GRounDhog and a nanobody: side-chain replacements across a predicted interface

The target was GRounDhog, a Hedgehog-like family protein from Caenorhabditis; the sequence used may be only one domain of it.

Target sequence: MSRFLLLTVLVASVLAAYDDLPKPADPYQPPGTEPKTESTCPDPYKKIITQLRAELGKDVSSIKFTNQLGSRVQKAFGSAHEITMGPSEATLKTNFNGTICRHASTDGFHYIVYPTPGQYNINNAAVEEYFEKFAEFAALGKSANIADLPKDPRNV

The site combined helical residues, among them P44, Y45, K47, I48, Q51, K75, A76 and F77, with loop residues such as P42, N97, T99 and Q119. It therefore offered greasy and aromatic surface beside positively charged lysines. The binder was a nanobody, numbered sequentially along the chain rather than by an antibody scheme.

Starting nanobody sequence: QVQLQESGGGLVQPGGSLRLSCAASGRIPSIAAGSWFRQAPGKEREFVATAFWADDNPFYADSVQGRFTVSRDNAKNTVYLQMNSLKPEDTAVYYCAILIITSGGRVLEYWGQGTQVTVSS

A model of the two together, with the target as the first chain:
Amino acid sequence: MSRFLLLTVLVASVLAAYDDLPKPADPYQPPGTEPKTESTCPDPYKKIITQLRAELGKDVSSIKFTNQLGSRVQKAFGSAHEITMGPSEATLKTNFNGTICRHASTDGFHYIVYPTPGQYNINNAAVEEYFEKFAEFAALGKSANIADLPKDPRNV
Amino acid sequence: QVQLQESGGGLVQPGGSLRLSCAASGRIPSIAAGSWFRQAPGKEREFVATAFWADDNPFYADSVQGRFTVSRDNAKNTVYLQMNSLKPEDTAVYYCAILIITSGGRVLEYWGQGTQVTVSS
Repeated sequence: MSRFLLLTVLVASVLAAYDDLPKPADPYQPPGTEPKTESTCPDPYKKIITQLRAELGKDVSSIKFTNQLGSRVQKAFGSAHEITMGPSEATLKTNFNGTICRHASTDGFHYIVYPTPGQYNINNAAVEEYFEKFAEFAALGKSANIADLPKDPRNV
Repeated sequence: QVQLQESGGGLVQPGGSLRLSCAASGRIPSIAAGSWFRQAPGKEREFVATAFWADDNPFYADSVQGRFTVSRDNAKNTVYLQMNSLKPEDTAVYYCAILIITSGGRVLEYWGQGTQVTVSS
């Protein structure tokens, strides 16, 4: 065999062996019943989004909708989630080591939803109230007294 | 290994009732939700109902609202579907799906093999 053919076989063998290397620790995956997919947004997330849009309609602000969605997914799944909502698919750079739902909803918005790292809960009603008060404070512009700046309830 | 076993399907007359069960066994991390889907011949799989482990407010498809009740038993890792007032249109293979959210934030979805429900006189 020529040196070229030997080198080609050697490179292919090394690449095959590289593909067989253990990956970083994944959760245990039992034999026989494999998870269907991690690459698609699970249906319960899509259902929550669709239901909330039906309840709130199209005229609700993006801030209100995303806060309410955060409350609903937290209630449904028992922990806080990170949420991005926009008119088009967003580029997301995150170091989250888990599942990220990406969903183009029939309501015309694109969502990114994933569990907040650490799996804790947020008082989303207090956060919504904070955003409303902050909007009122910001509307005062140069007339605003900085001592009256609303406090974010997530800063405990 | 998580394994799902559906049971409770069968043949029933219109207006009858059936109760489906979906039991999860094996090494089971915390279950977040249990869902039922169905697929009739020549149709795409469709959503039926979802029960949540952390919340008592289930979701239903419009076509089954008021007739079906989804529930779960946390101690038995089991999801139920009580189907009342069955119609021939409810004839399908019913699939259970279990959603698990691990402490590391992975969202894992397991599916059962399905159980046949036939509503015919």

In the starting model, binder residues A32, F52, L99 and I101 lay against target F77, while F59 covered K47, I48 and Q51. D55 formed a salt bridge with K75, and R106 formed one with E38. The backbones of T102, G105 and V107 hydrogen-bonded to the target. Structures and binding outcomes alike were computed, not measured, and experiments might disagree with them. Each step altered the current lead, and a variant replaced that lead only if it was predicted to bind better.

Step 1 was L108Y, in CDR3. L108 had no steady contact with the target. Once L108Y was introduced, the interaction between binder and target was predicted to persist essentially unaltered, and the lead was retained. Y108 also found no steady contact, although the modelled binding position shifted. A side chain that touches little probably has little to lose, even when an aromatic ring replaces an aliphatic one.

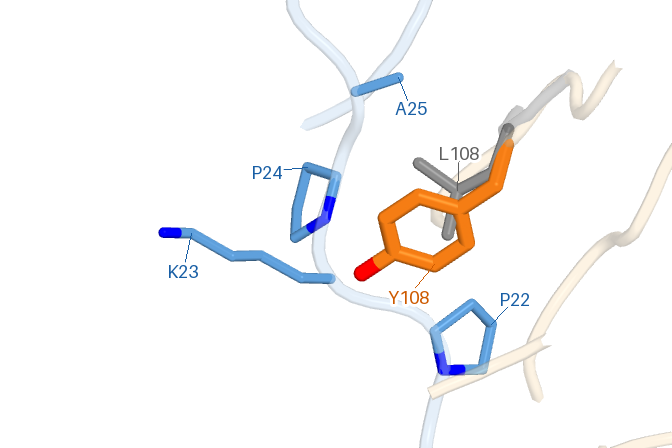
Close-up of L108Y, with the old side chain in gray, the new one in orange and target residues P22, K23, P24 and A25 in blue; the old binder is laid onto the new pose. Throughout, dashed lines are the polar contacts of just the one model drawn; only those that persist from model to model count as bonds in the text.

Step 2 paired L99S with V107L, both in CDR3. L99 had packed against P42 and F77; V107 had packed against T99 and hydrogen-bonded to it through its backbone. The binder bearing both replacements was predicted to stick to the target far worse than the current lead, so neither was kept. The new contacts could not be modelled reliably. Small, polar serine probably could not replace leucine's greasy contact, but the share owed to V107L is unknown.

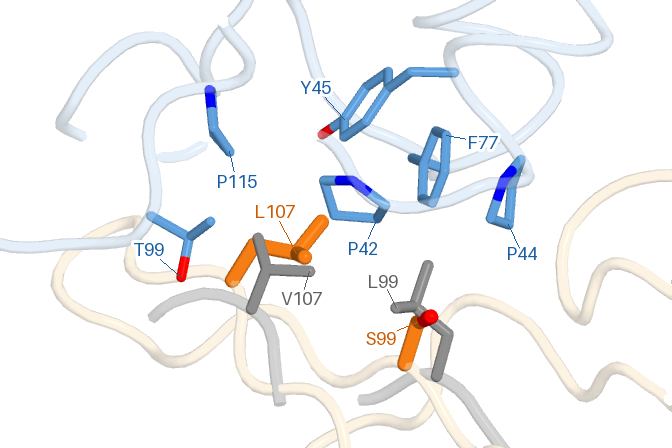
Close-up of L99S and V107L, with target residues P42, P44, Y45, F77, T99 and P115 drawn.

Step 3 paired T102I with Y110F in CDR3. The backbone of T102 had hydrogen-bonded to Q119, whereas Y110 had no steady contact. The binder bearing the pair was predicted to underperform the current lead and was dropped. Its interface was too uncertain to interpret in detail. Isoleucine lacks threonine's polar hydroxyl, which may have mattered near Q119, though the pairing leaves this open.

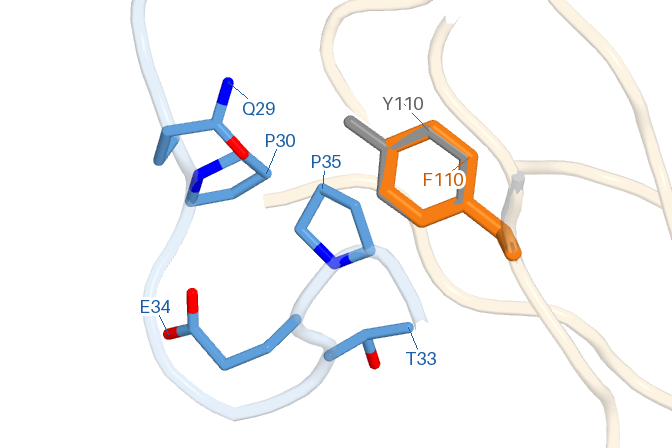
Close-up of Y110F, with the variant laid onto the earlier design's pose and target residues Q29, P30, T33, E34 and P35 drawn.

Step 4 paired N57E in CDR2 with G105D in CDR3. N57 had only grazed K75, while G105 had shared a backbone-to-backbone hydrogen bond with T99. Binding was examined for the doubly changed variant, and the predicted result was a loss relative to the current lead, which stayed in place. No dependable new contacts emerged. A negative charge at 57 might have been expected to suit K75, so the bulk and charge added at glycine 105 are the likelier problem, though this was not isolated.

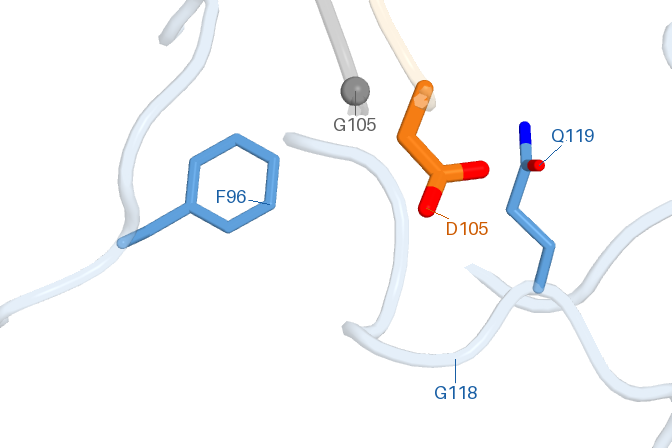
Close-up of G105D, with the variant laid onto the earlier design's pose and target residues F96, G118 and Q119 drawn.

Step 5 paired F59Y in CDR2 with Y110H in CDR3. F59 had packed against K47, I48 and Q51; Y110 had no steady contact. What the pair did to predicted binding, relative to the current lead, was essentially nothing, and the lead was unchanged. Y59 packed against the same three residues, and H110 still lacked a steady contact. Tyrosine retains phenylalanine's aromatic ring, which probably explains why the packing survived.

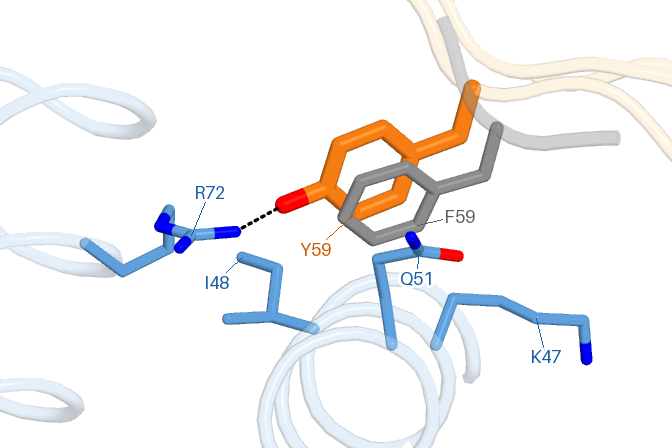
Close-up of F59Y, with target residues K47, I48, Q51 and R72 drawn.

Step 6 was F59N alone, at the same CDR2 position over K47, I48 and Q51. Once F59N was introduced, the interaction was predicted to weaken, and phenylalanine was kept. The model gave no trustworthy placement for N59. Asparagine is smaller and polar and has no ring, so it probably covered this patch poorly.

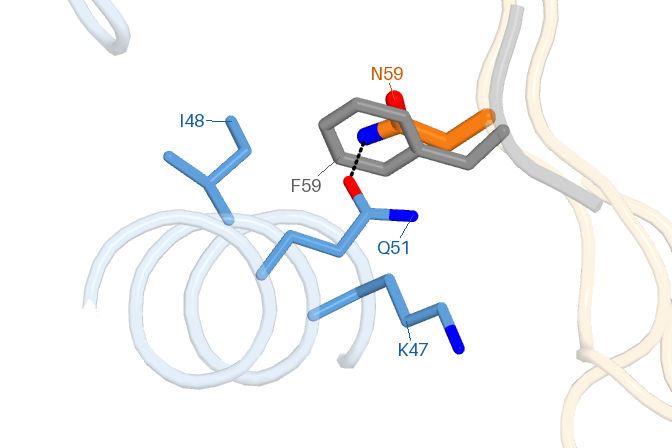
Close-up of F59N, with target residues K47, I48 and Q51 drawn.

Step 7 paired D55E in CDR2 with I101Y in CDR3. D55 had packed against K75 and formed a salt bridge with it; I101 had packed against F77. The binder bearing both was predicted to stick to the target far worse than the current lead, and it was set aside. The altered interface was not resolved with confidence. Because glutamate keeps the negative charge, loss of charge cannot be the explanation; the longer acid, the bulkier tyrosine or both may have fitted badly.

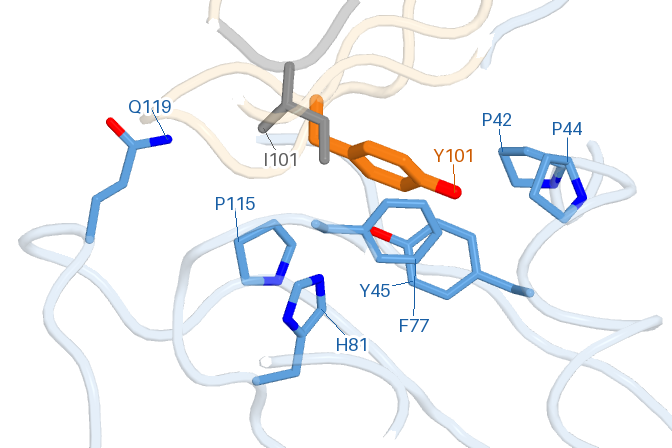
Close-up of I101Y, with the variant laid onto the earlier design's pose and target residues P42, P44, Y45, F77, H81, P115 and Q119 drawn.

Step 8 paired R106W with Y110T, both in CDR3. R106 had formed a salt bridge with E38, and Y110 had no steady contact. The binder bearing the pair was predicted to underperform the current lead by a wide margin, so the lead stood. No reliable contacts could be assigned to the new residues. Tryptophan carries no positive charge to pair with E38, a plausible cause, although Y110T was never tested separately.

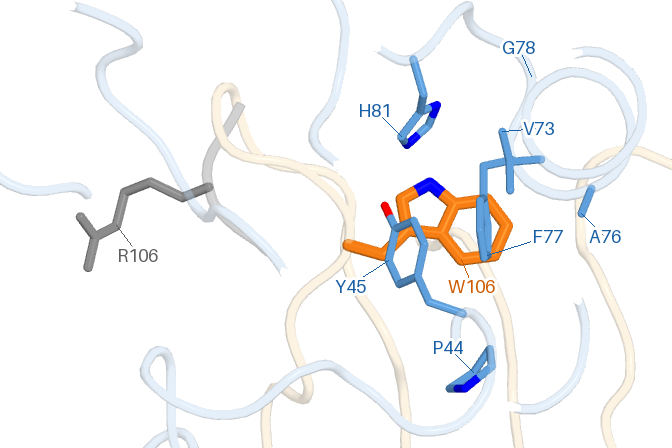
Close-up of R106W, with the variant laid onto the earlier design's pose and target residues P44, Y45, V73, A76, F77, G78 and H81 drawn.

Step 9 paired D55L in CDR2 with Y110E in CDR3. D55 still held its salt bridge with K75, and Y110 remained without a steady contact. Binding was examined for this variant, and the predicted result was a loss relative to the current lead, which was retained. The new arrangement was left uncertain. Leucine cannot offer K75 a negative charge, which probably contributed, but Y110E may have contributed too.

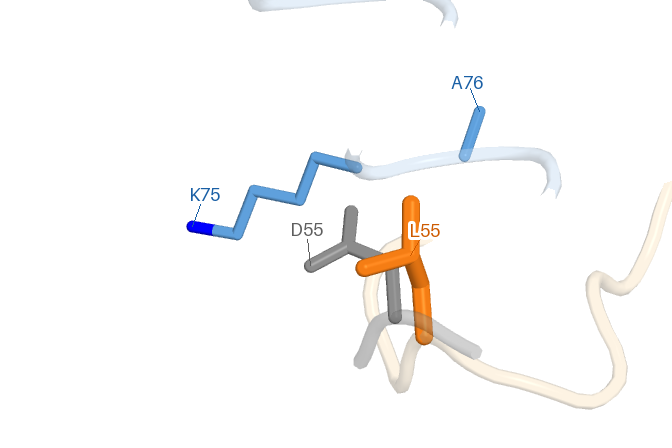
Close-up of D55L, with target residues K75 and A76 drawn.

Step 10 paired N57T in CDR2 with G104T in CDR3. N57 had only brushed K75, and G104 had only brushed N97. What the pair did to predicted binding, relative to the current lead, was essentially nothing, so the lead did not change. T57 made no steady contact, T104 came only marginally near Q119, and the binding position shifted. With so little contact before or after, these small polar replacements probably had little to disturb.

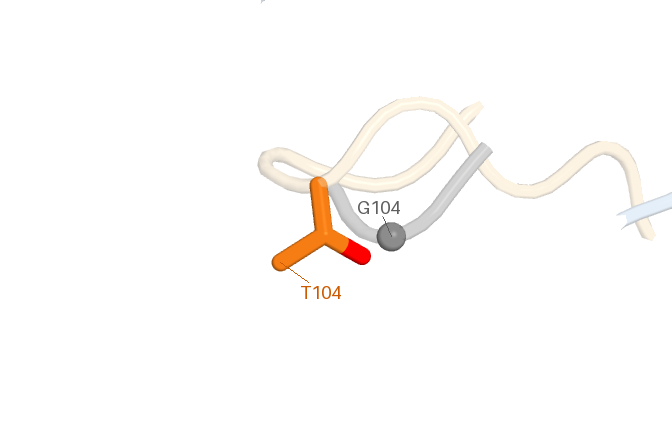
Close-up of G104T, with no target residue close enough to be drawn.

Step 11 was V107I, in CDR3. V107 had packed against T99 and hydrogen-bonded to it through its backbone. Once V107I was introduced, the interaction was predicted to strengthen, and the variant became the current lead. I107 kept both contacts with T99 and also packed against Y45 and P115, while I101 gained packing on P115. Isoleucine is slightly larger than valine and equally nonpolar, so it probably covered more of this greasy surface.

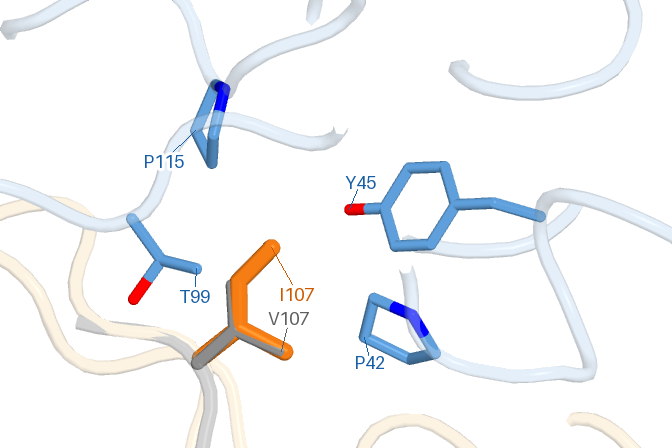
Close-up of V107I, with target residues P42, Y45, T99 and P115 drawn.

Step 12 was T102D, made on the lead carrying I107. In that model T102 made only marginal contact with Q119. The binder bearing T102D was predicted to stick to the target worse than the current lead, and threonine stayed. D102 was just as marginal at Q119, but I101 no longer packed against P115. The added negative charge found no evident partner, which may be why it did not pay.

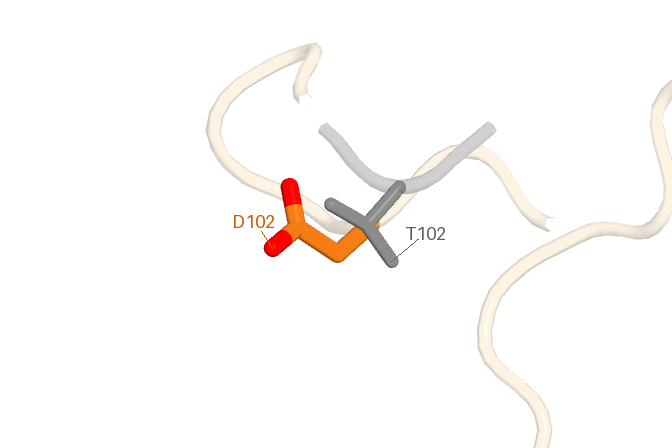
Close-up of T102D, with no target residue close enough to be drawn.

Step 13 paired D55Y in CDR2 with T102Q in CDR3. D55 had its salt bridge with K75, and T102 had its slight contact with Q119. The binder bearing both was predicted to underperform the current lead badly, and neither replacement was carried forward. Their contacts could not be placed with confidence. Tyrosine can pack but brings no negative charge for K75, a likely part of the loss; the share due to T102Q is unresolved.

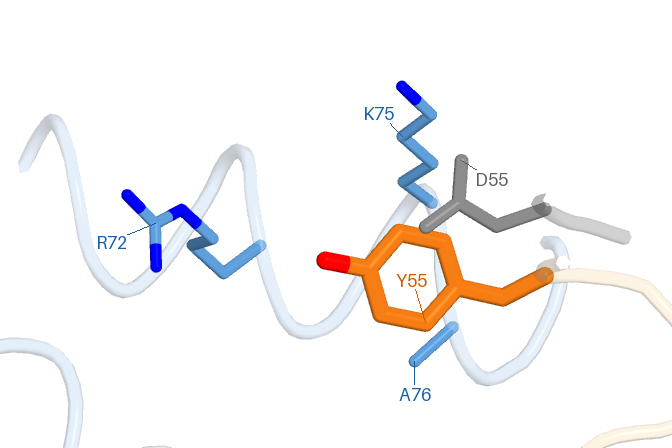
Close-up of D55Y, with target residues R72, K75 and A76 drawn.

Step 14 was F59S alone, in CDR2, where phenylalanine packed against K47, I48 and Q51. Binding was examined for the F59S variant, and the predicted result was a large loss relative to the current lead, so F59 remained. The model did not settle on a credible interface. Serine is very small and polar, and probably left most of the patch uncovered.

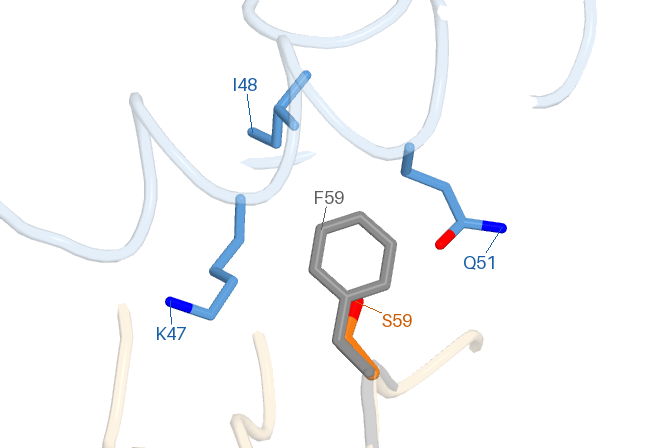
Close-up of F59S, with the variant laid onto the earlier design's pose and target residues K47, I48 and Q51 drawn.

Step 15 paired S30R with A32L, both in CDR1. S30 had no steady contact, while A32 packed against F77. What the pair did to predicted binding, relative to the current lead, was improve it greatly, and the variant became the new lead. The R30 side chain hydrogen-bonded to the backbone of F77 and to S79 and Q119; L32 still packed against F77. A54 gained packing on F77, I101 on Q119, and the S103 backbone a hydrogen bond to Q119, while L99 and I101 gave up F77. The long, polar arginine and the larger, greasy leucine probably both suited the site, but their shares were not separated.

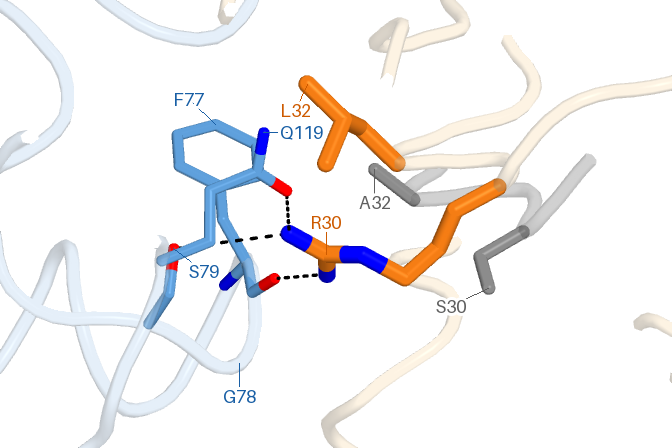
Close-up of S30R and A32L, with target residues F77, G78, S79 and Q119 drawn.

The overall best was this last lead, which carried S30R, A32L and V107I. It was predicted to bind far better than the starting nanobody, with moderate confidence in its modelled interface.

Final nanobody sequence: QVQLQESGGGLVQPGGSLRLSCAASGRIPRILAGSWFRQAPGKEREFVATAFWADDNPFYADSVQGRFTVSRDNAKNTVYLQMNSLKPEDTAVYYCAILIITSGGRILEYWGQGTQVTVSS

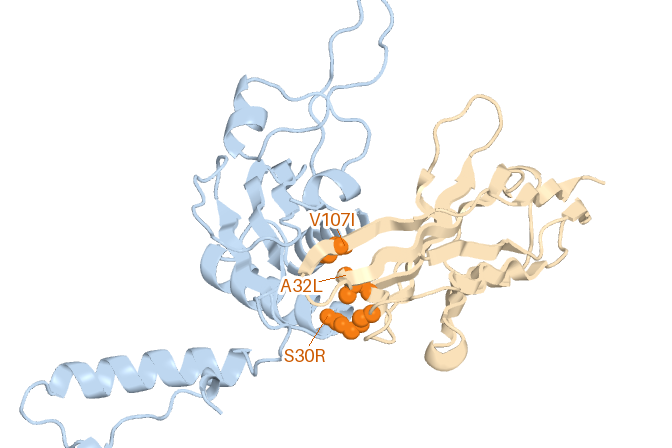
The whole final complex, with the target in pale blue, the binder in pale orange and the side chains that differ from the start shown as orange spheres.

Taken together, the predictions favor a binder that matches greasy surface with greasy side chains and places charge only where the target answers it. Position 59 has the clearest lesson: an aromatic ring over K47, I48 and Q51 is favored, with tyrosine seemingly as good as phenylalanine, while asparagine and serine are best avoided. Position 107 favors isoleucine against Y45 and T99; leucine there was tried only alongside L99S, so it remains unjudged. Near F77, the predictions favor arginine at 30 together with leucine at 32, as a pair.

At position 55, aspartate facing K75 is the safest choice, since glutamate, leucine and tyrosine all accompanied losses, though always with a second replacement. The evidence is similarly shared for keeping leucine at 99, isoleucine at 101, glycine at 105 and arginine at 106. Threonine is favored at 102: aspartate alone was worse, and isoleucine and glutamine appeared only in losing pairs. Positions 57, 104, 108 and 110 touch the target little, and some changes there looked neutral, so they seem less promising places to seek gains.